Target, a cation:proton antiporter from Pseudomonas (possibly a single domain of it): MLRAGKQPPRSAFVHIPLALRDPHGLAALSMITTVVPGTVWSELALDRTVLLLHVFDLDDEAAFIQHFKDTYERPLMEIFQ

Starting antibody Fv: VH: QVQLQESGPGLVKPSETLSLTCTVSGSSLTNYSLHWVRQPPGKGLEGLGVILFSGVTYYNSALMSRVTISKDNSKSQVSLKMSSLTAADTAVYYCARFDRRDDTEVWGQGTTVTVSS VL: DIQMTQSPSSLSASLGDRVTISCSASQGISINLNWYQQKPDGTVKLLIYYTSKLQSGVPSRFSGSGSGTDYTLTISSLQPEDIATYYCQQDLLATRTFGGGTKLEIK

Modelled complex:
Amino acid sequence: MLRAGKQPPRSAFVHIPLALRDPHGLAALSMITTVVPGTVWSELALDRTVLLLHVFDLDDEAAFIQHFKDTYERPLMEIFQ
Amino acid sequence: QVQLQESGPGLVKPSETLSLTCTVSGSSLTNYSLHWVRQPPGKGLEGLGVILFSGVTYYNSALMSRVTISKDNSKSQVSLKMSSLTAADTAVYYCARFDRRDDTEVWGQGTTVTVSS
Amino acid sequence: DIQMTQSPSSLSASLGDRVTISCSASQGISINLNWYQQKPDGTVKLLIYYTSKLQSGVPSRFSGSGSGTDYTLTISSLQPEDIATYYCQQDLLATRTFGGGTKLEIK
């Protein structure tokens, strides 16, 4: 509950804009995030435009978003249209 | 179907605060994201910011000190406030919303704001 | 914020011409780029999302390509209804950043 020590880990909720529209692609993305270290799937917007993740030890939000989209979303965009 | 309607004053004086409202009809506002975009006369589109489904806002960095976006789910309304107006803020102001479930993108008709003494 | 630079700012072309519009981002945007069309009456529509994917109802003469920082919209054979201003827009981050626009006119 309360953080230990003076400097907590830099964890944050991150909103990731999604281009992925296919329901099966989104299901695959949800499964992939269970094995991405330091991330927890929190909520997918009902309009499916934004994914909310909890990210432990976040340094650079924009860089994290770009890495996430390049590494995980982009292959799914190629598989699911 | 879903419709967006912007409303607010047409004429505002410099240094005052602009207050615009986007009213959403045909759908609940809850759990949706909404964007504000403006277009000065003869110029291009400029994104002002977004209020995401979670209520978290992101703003254009050039404007973030002057812009506030908020929502009232019970009234199905999203508000834009912009302080310290100058003539450069004269523009048509739009709200826009996406829904990837049915792959729709809806823009309001826009409301013209003129900043003049 | 990610800056989007569009060229040219205006373009005149003949019916049937192949038209190409360029867009450059201030940093890599990993193909998270959309193209919008604004008709003279002010109506704005999404044409292409994710660099190359055609929005529903958009004619196949529109296509998009690019990667990294550099992106292109192509109209393969210009039609009269294509008179409009075209905007690129990055979709990597939550804030929308548009290019300055390209006004397309018929000679």

On the target, the heavy chain meets strand residues His15, Glu43, Ala45 and Val50 and the loop from Leu46 to Thr49. The light chain lies along a helical face from Ala62 to Met77, and both chains reach Arg21. Numbering is sequential along each chain, without an antibody numbering scheme. All structures and outcomes here are model predictions, not experimental results.

## Candidate 1

Heavy-chain p.Val56Arg/p.Arg100His/p.Arg101Pro with light-chain p.Ile31Lys leaves predicted binding essentially unchanged. His100 hydrogen-bonds to target Arg21, ending a close approach of like charges. However, Pro101 lacks the arginine's bond to the target Leu46 backbone, and Lys31 leaves target Arg74. Gains and losses may cancel, and the starting design remains the parent sequence.

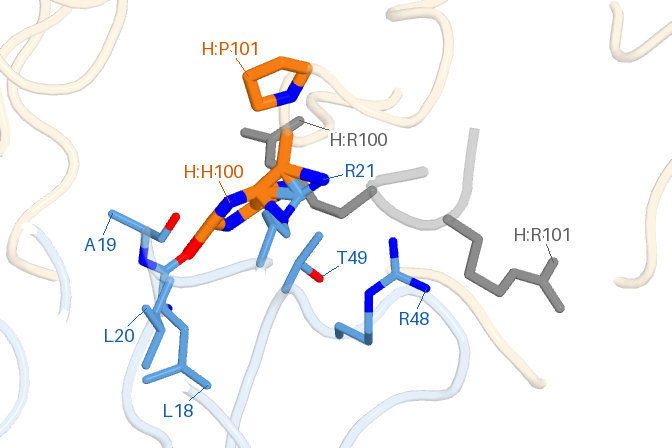
Heavy-chain p.Arg100His/p.Arg101Pro near target Arg21, Arg48 and Thr49, with the old binder overlaid on the new pose, old side chains gray, new ones orange and target residues blue. The close-ups each come from a single predicted structure, whose polar contacts are dashed; the text goes by what most predictions agree on, which may be fewer bonds.

## Candidate 2

With heavy-chain p.Tyr32Ile/p.Leu52Ile and light-chain p.Asn32Ser/p.Asp91Gly, the modelled interface deteriorates sharply. In the parent sequence, Tyr32 rests against target Asp47, Leu52 covers target His15 and Val50, and Asn32 hydrogen-bonds to target Lys69. The candidate cannot be placed reliably, so its contacts offer no explanation.

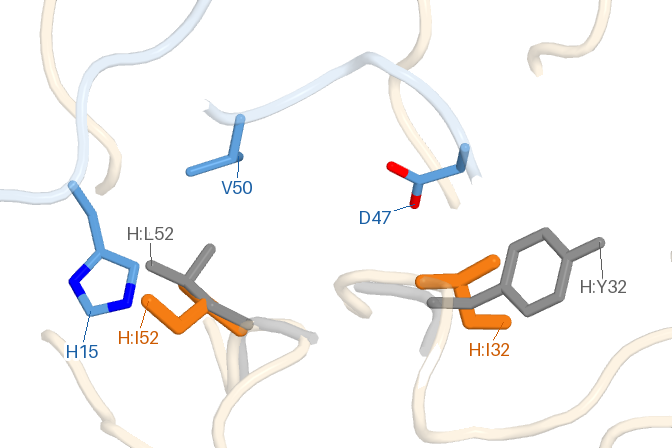
Heavy-chain p.Tyr32Ile/p.Leu52Ile overlaid on the earlier pose, beside target His15, Asp47 and Val50.

## Candidate 3

Heavy-chain p.Arg100His alone increases predicted affinity. The arginine in CDR-H3 has broad contacts but brings its positive charge close to target Arg21. The smaller, mostly neutral histidine settles against target Asp47, and heavy-chain Tyr32 gains contact with target Leu46. Relief of repulsion plausibly outweighs the contacts surrendered. This becomes the parent sequence.

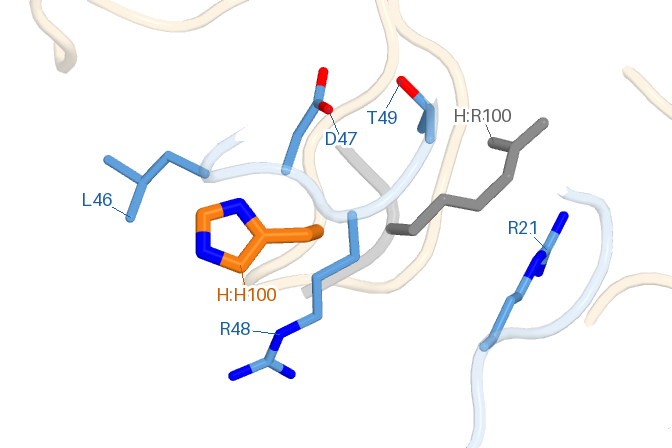
Heavy-chain p.Arg100His with target Arg21 and Leu46 through Thr49.

## Candidate 4

The modelled interaction gets stronger with heavy-chain p.Asn31Gly. The CDR-H1 asparagine touches target Leu46 and shares a backbone hydrogen bond with it. Glycine keeps that bond and adds one to the target Asp47 backbone, perhaps because its flexibility lets the loops fit together more closely. The swap is carried forward.

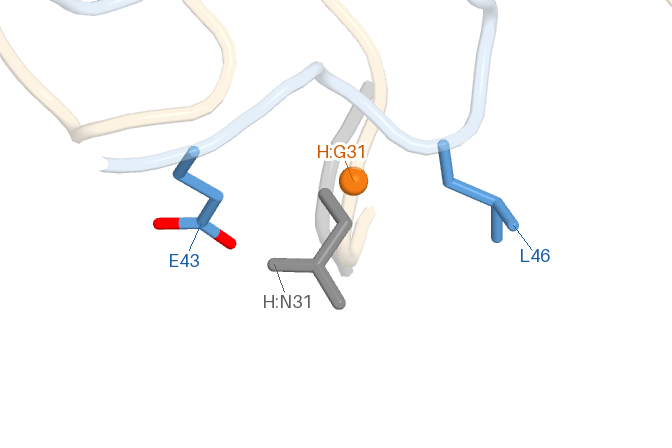
Heavy-chain p.Asn31Gly beside target Glu43 and Leu46.

## Candidate 5

Heavy-chain p.Phe53Tyr/p.Ser54Tyr/p.His100Met with light-chain p.Leu93Val is far inferior by the score. Tyr53 loses the phenylalanine's contact with target Val50 and Leu52, and bulky Tyr54 gives up the serine's hydrogen bond to target His15. Met100 leaves target Leu46 and Asp47, while Val93 still reaches target Ala62. The heavy-chain losses are likely contributors, though none is isolated.

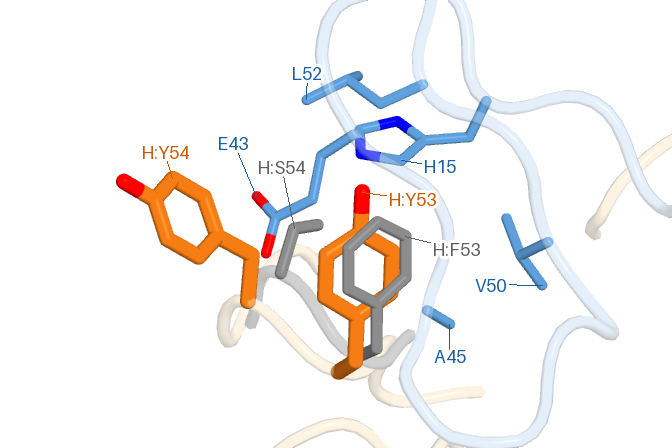
Heavy-chain p.Phe53Tyr/p.Ser54Tyr facing target His15, Glu43, Ala45, Val50 and Leu52.

## Candidate 6

Predicted binding holds level after heavy-chain p.Tyr58Arg. A hydrogen bond from CDR-H2 to target Glu61 becomes a salt bridge. The new charge pair may only repay the cost of shedding water, and the swap is not kept.

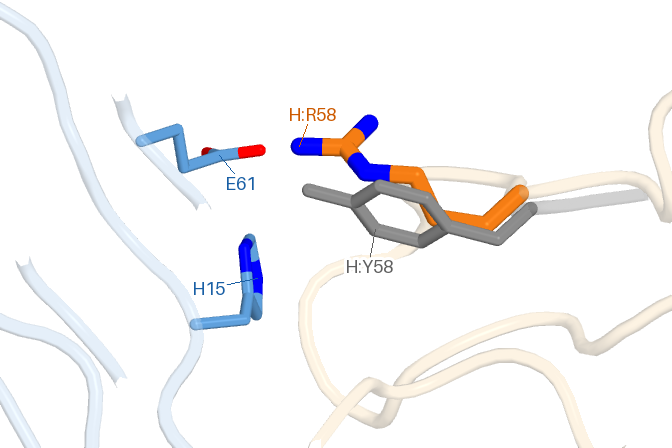
Heavy-chain p.Tyr58Arg near target His15 and Glu61.

## Candidate 7

Heavy-chain p.Leu52Phe/p.Tyr58Gln/p.Phe98Leu with light-chain p.Ile31Tyr improves the modelled interface. Phe52 spans target His15 and Val50, where the parent's leucine reaches only His15. Leu98 keeps target Thr49 but releases Arg21, and heavy-chain His100 now meets that arginine and bonds to the target Asp47 backbone. Gln58 loses the bond to target Glu61, while Tyr31 maintains contact with target Arg74.

Fuller strand coverage and a reseated CDR-H3 could explain the gain, but no single swap can be credited. All four enter the parent sequence.

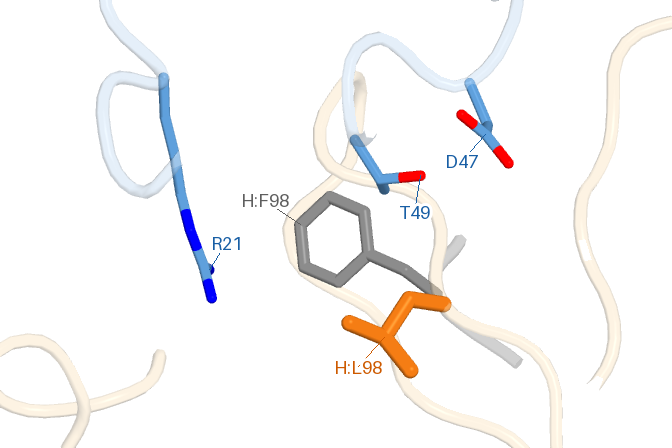
Heavy-chain p.Phe98Leu among target Arg21, Asp47 and Thr49.

## Candidate 8

Predicted affinity decreases steeply with heavy-chain p.Gly31Asn/p.Leu98Ile and light-chain p.Gly28Lys/p.Tyr31Leu. Asn31 lacks the glycine's backbone bonds, Ile98 slips off target Thr49, and heavy-chain Ser33 loses its bond to target Asp47. That aspartate gains a salt bridge with heavy-chain Arg97 but also sits near the like-charged heavy-chain Asp99. The swapped light-chain positions keep their partners, which points toward the heavy-chain loops.

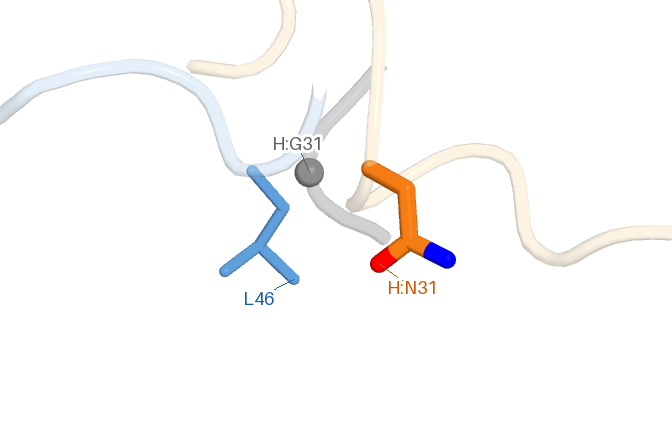
Heavy-chain p.Gly31Asn next to target Leu46.

## Candidate 9

Light-chain p.Tyr49Ile reduces predicted binding. This framework tyrosine lies against target Arg21, whereas isoleucine only grazes it. An aromatic ring offers a broad face to an arginine, which a shorter, branched side chain probably cannot replace. Tyr49 stays.

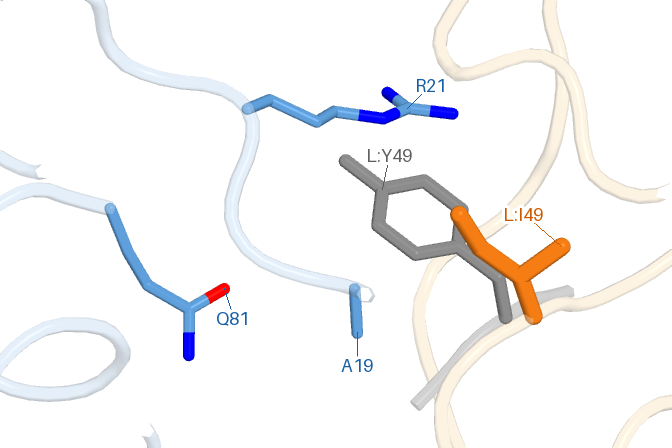
Light-chain p.Tyr49Ile with target Ala19, Arg21 and Gln81.

## Candidate 10

For heavy-chain p.Phe52Leu/p.Phe53Ala/p.Leu98Thr/p.His100Tyr, the modelled interaction gets weaker. Leu52 loses target Val50, and Ala53 abandons nearly all the strand surface that phenylalanine covers. Thr98 still meets target Thr49. Tyr100 extends to target Ala19 and bonds to the target Leu18 backbone, apparently too little to offset the stripped hydrophobic patch.

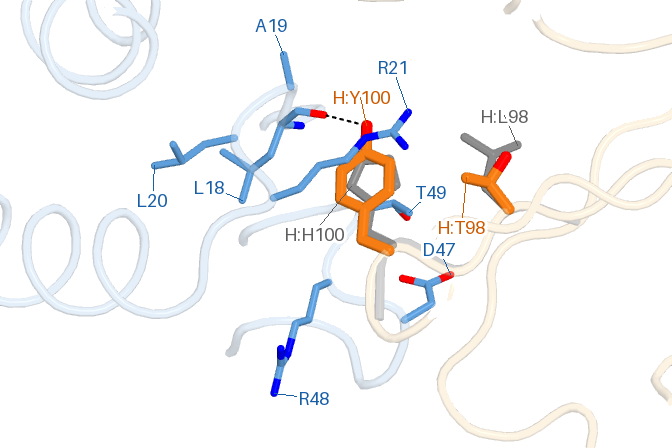
Heavy-chain p.Leu98Thr/p.His100Tyr between target Leu18 through Arg21 and Asp47 through Thr49.

## Candidate 11

Light-chain p.Leu93Tyr makes no clear difference to predicted affinity. In CDR-L3, tyrosine retains the leucine's contacts with target Ala62 and Ile65 and adds a hydrogen bond to the Ala62 backbone. That bond brings no evident benefit, so the parent sequence stands.

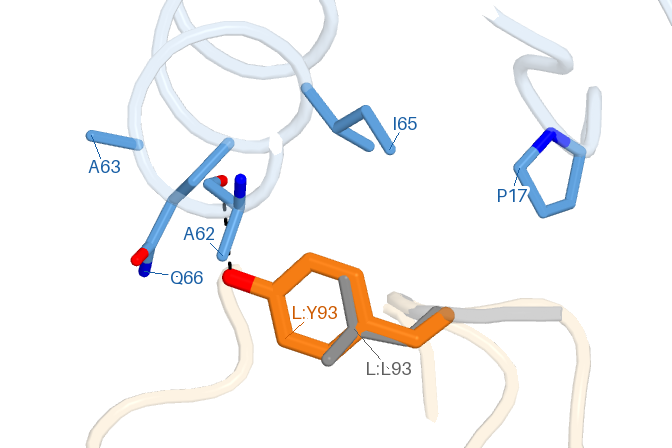
Light-chain p.Leu93Tyr beside target Pro17, Ala62, Ile65 and Gln66.

## Candidate 12

Heavy-chain p.Ser33Asp/p.Phe52Leu/p.His100Tyr/p.Arg101Pro is inferior by the score. Asp33 bonds to target Thr49 but replaces the serine's backbone bond to target Asp47 with a like-charge approach. Tyr100 lacks the histidine's backbone bonds, and Pro101 forfeits the arginine's hold on target Leu46 and Arg48. Leu52 keeps both strand contacts here, so disruption around Asp47 seems the likelier cause.

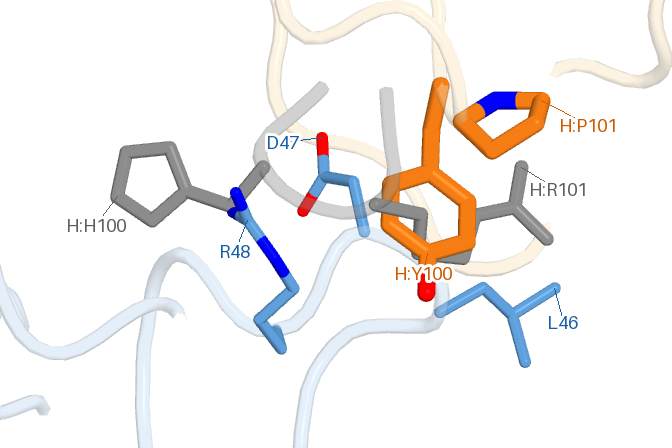
Heavy-chain p.His100Tyr/p.Arg101Pro by target Leu46, Asp47 and Arg48, with the old binder overlaid on the new pose.

## Candidate 13

After light-chain p.Leu93Asn, predicted binding is about the same. Asparagine leaves target Ala62 and Ile65 and just brushes target Pro17, while light-chain Lys53 gains a bond to the target Met77 backbone. Taken with the tyrosine result, this suggests that position 93 contributes little. Leucine remains.

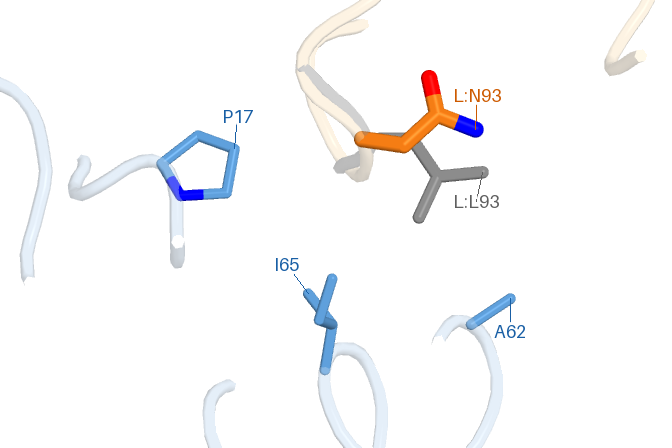
Light-chain p.Leu93Asn near target Pro17, Ala62 and Ile65.

## Candidate 14

The modelled interface deteriorates with heavy-chain p.Phe53Tyr/p.Asp99Asn and light-chain p.Tyr49Glu/p.Tyr50Pro. Tyr53 adds hydrogen bonds to the target's strand backbone, and Glu49 trades ring contact with target Arg21 for a salt bridge. Meanwhile, Pro50 loses target Met77, Asn99 shifts from target Asp47 to Arg21, and heavy-chain Gly31 and Ser33 lose their bonds to Asp47. The new polar contacts apparently fail to compensate.

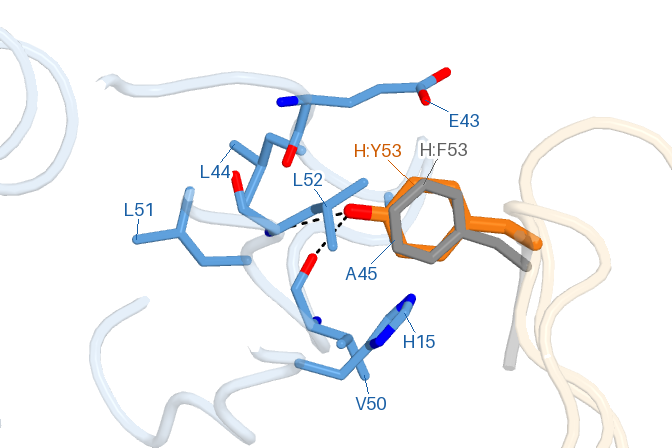
Heavy-chain p.Phe53Tyr against target Glu43 through Ala45 and Val50 through Leu52.

## Candidate 15

Heavy-chain p.Gly31Asn/p.Val56Leu with light-chain p.Tyr31Lys/p.Asn32Ser lowers predicted affinity. Asn31 keeps a backbone bond to target Asp47 but not to Leu46, and the same shifts in heavy-chain Ser33, Arg97 and Asp99 appear as in candidate 8. Although Leu56 gains target Phe13, Lys31 hardly meets the like-charged target Arg74, and Ser32 drops the bond to target Lys69. Either chain could account for the decline.

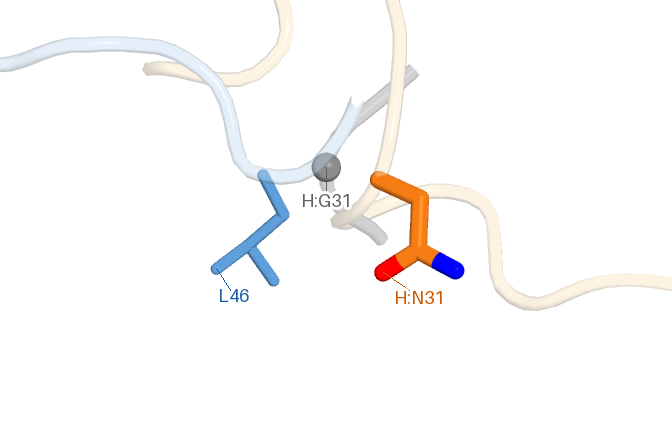
Heavy-chain p.Gly31Asn alongside target Leu46.

## Candidate 16

Light-chain p.Tyr31Glu leaves the modelled interaction about as strong as before. The CDR-L1 ring's contact with target Arg74 becomes a salt bridge, while heavy-chain Tyr32 loses touch with target Leu46. Ring contact and charge pairing seem comparable here, and tyrosine is retained.

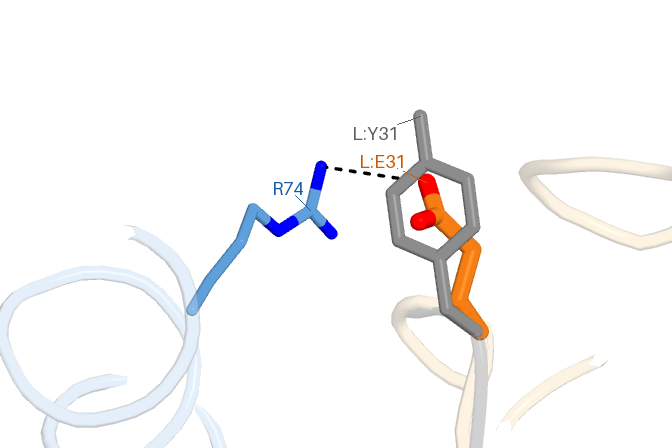
Light-chain p.Tyr31Glu opposite target Arg74.

## Candidate 17

With heavy-chain p.Gln58His, predicted binding is effectively unchanged. Glutamine only skims target Glu61, and histidine makes no lasting contact, so there is probably little to lose. The swap is not adopted.

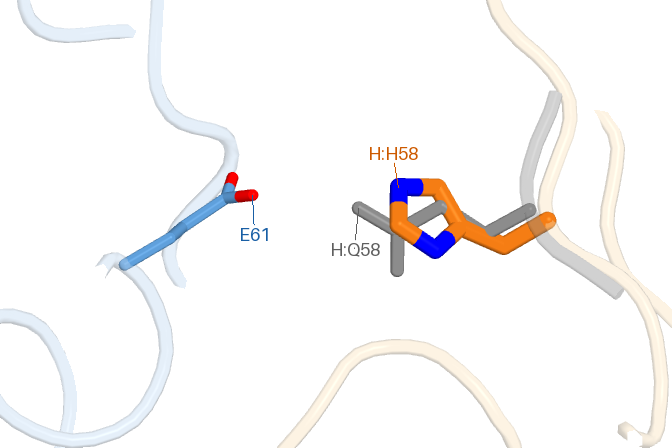
Heavy-chain p.Gln58His near target Glu61.

## Overall design

The best design is candidate 7, far superior to the start by the score and with a confidently predicted interface. It carries heavy-chain p.Asn31Gly/p.Leu52Phe/p.Tyr58Gln/p.Phe98Leu/p.Arg100His and light-chain p.Ile31Tyr.

Final sequence: VH: QVQLQESGPGLVKPSETLSLTCTVSGSSLTGYSLHWVRQPPGKGLEGLGVIFFSGVTQYNSALMSRVTISKDNSKSQVSLKMSSLTAADTAVYYCARLDHRDDTEVWGQGTTVTVSS VL: DIQMTQSPSSLSASLGDRVTISCSASQGISYNLNWYQQKPDGTVKLLIYYTSKLQSGVPSRFSGSGSGTDYTLTISSLQPEDIATYYCQQDLLATRTFGGGTKLEIK

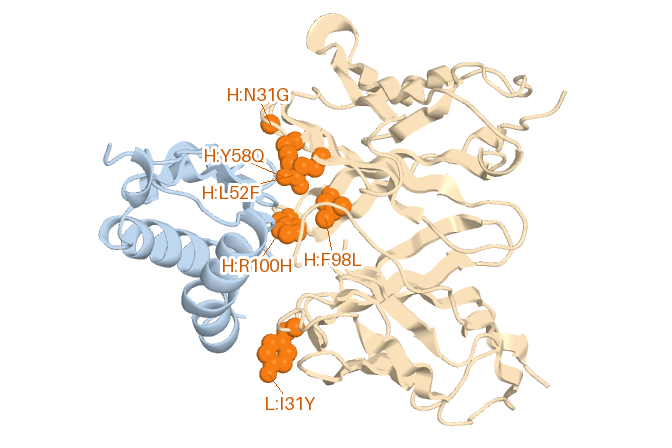
The whole final complex, with the target pale blue, the binder pale orange and side chains that differ from the start as orange spheres.

## What the target wants

The predictions favor a close backbone fit to the target loop from Leu46 to Thr49, made by heavy-chain Gly31, Ser33, His100 and Arg101. Glycine at 31 and histidine at 100 each improve predicted binding as single swaps.

On the target strands, the favored arrangement has heavy-chain Phe52 and Phe53 over the patch around Val50, with small, polar Ser54 bonding to His15, though these positions are only tested in combinations. Target Arg21 is best served by an aromatic ring at light-chain 49, alongside a salt bridge from heavy-chain Asp103. Along the helical face, light-chain Ser30 and Asn32 supply hydrogen bonds and Tyr50 covers target Met77.

Heavy-chain 58 and light-chain 31 and 93 tolerate the single swaps tried, and extra hydrogen bonds or salt bridges there bring no predicted gain. The models argue against crowding target Arg21 with positive charge or losing its aromatic partner. Less directly, they disfavor bringing another acid close to target Asp47, shrinking heavy-chain Phe53, or disturbing the backbone bonds to the target loop.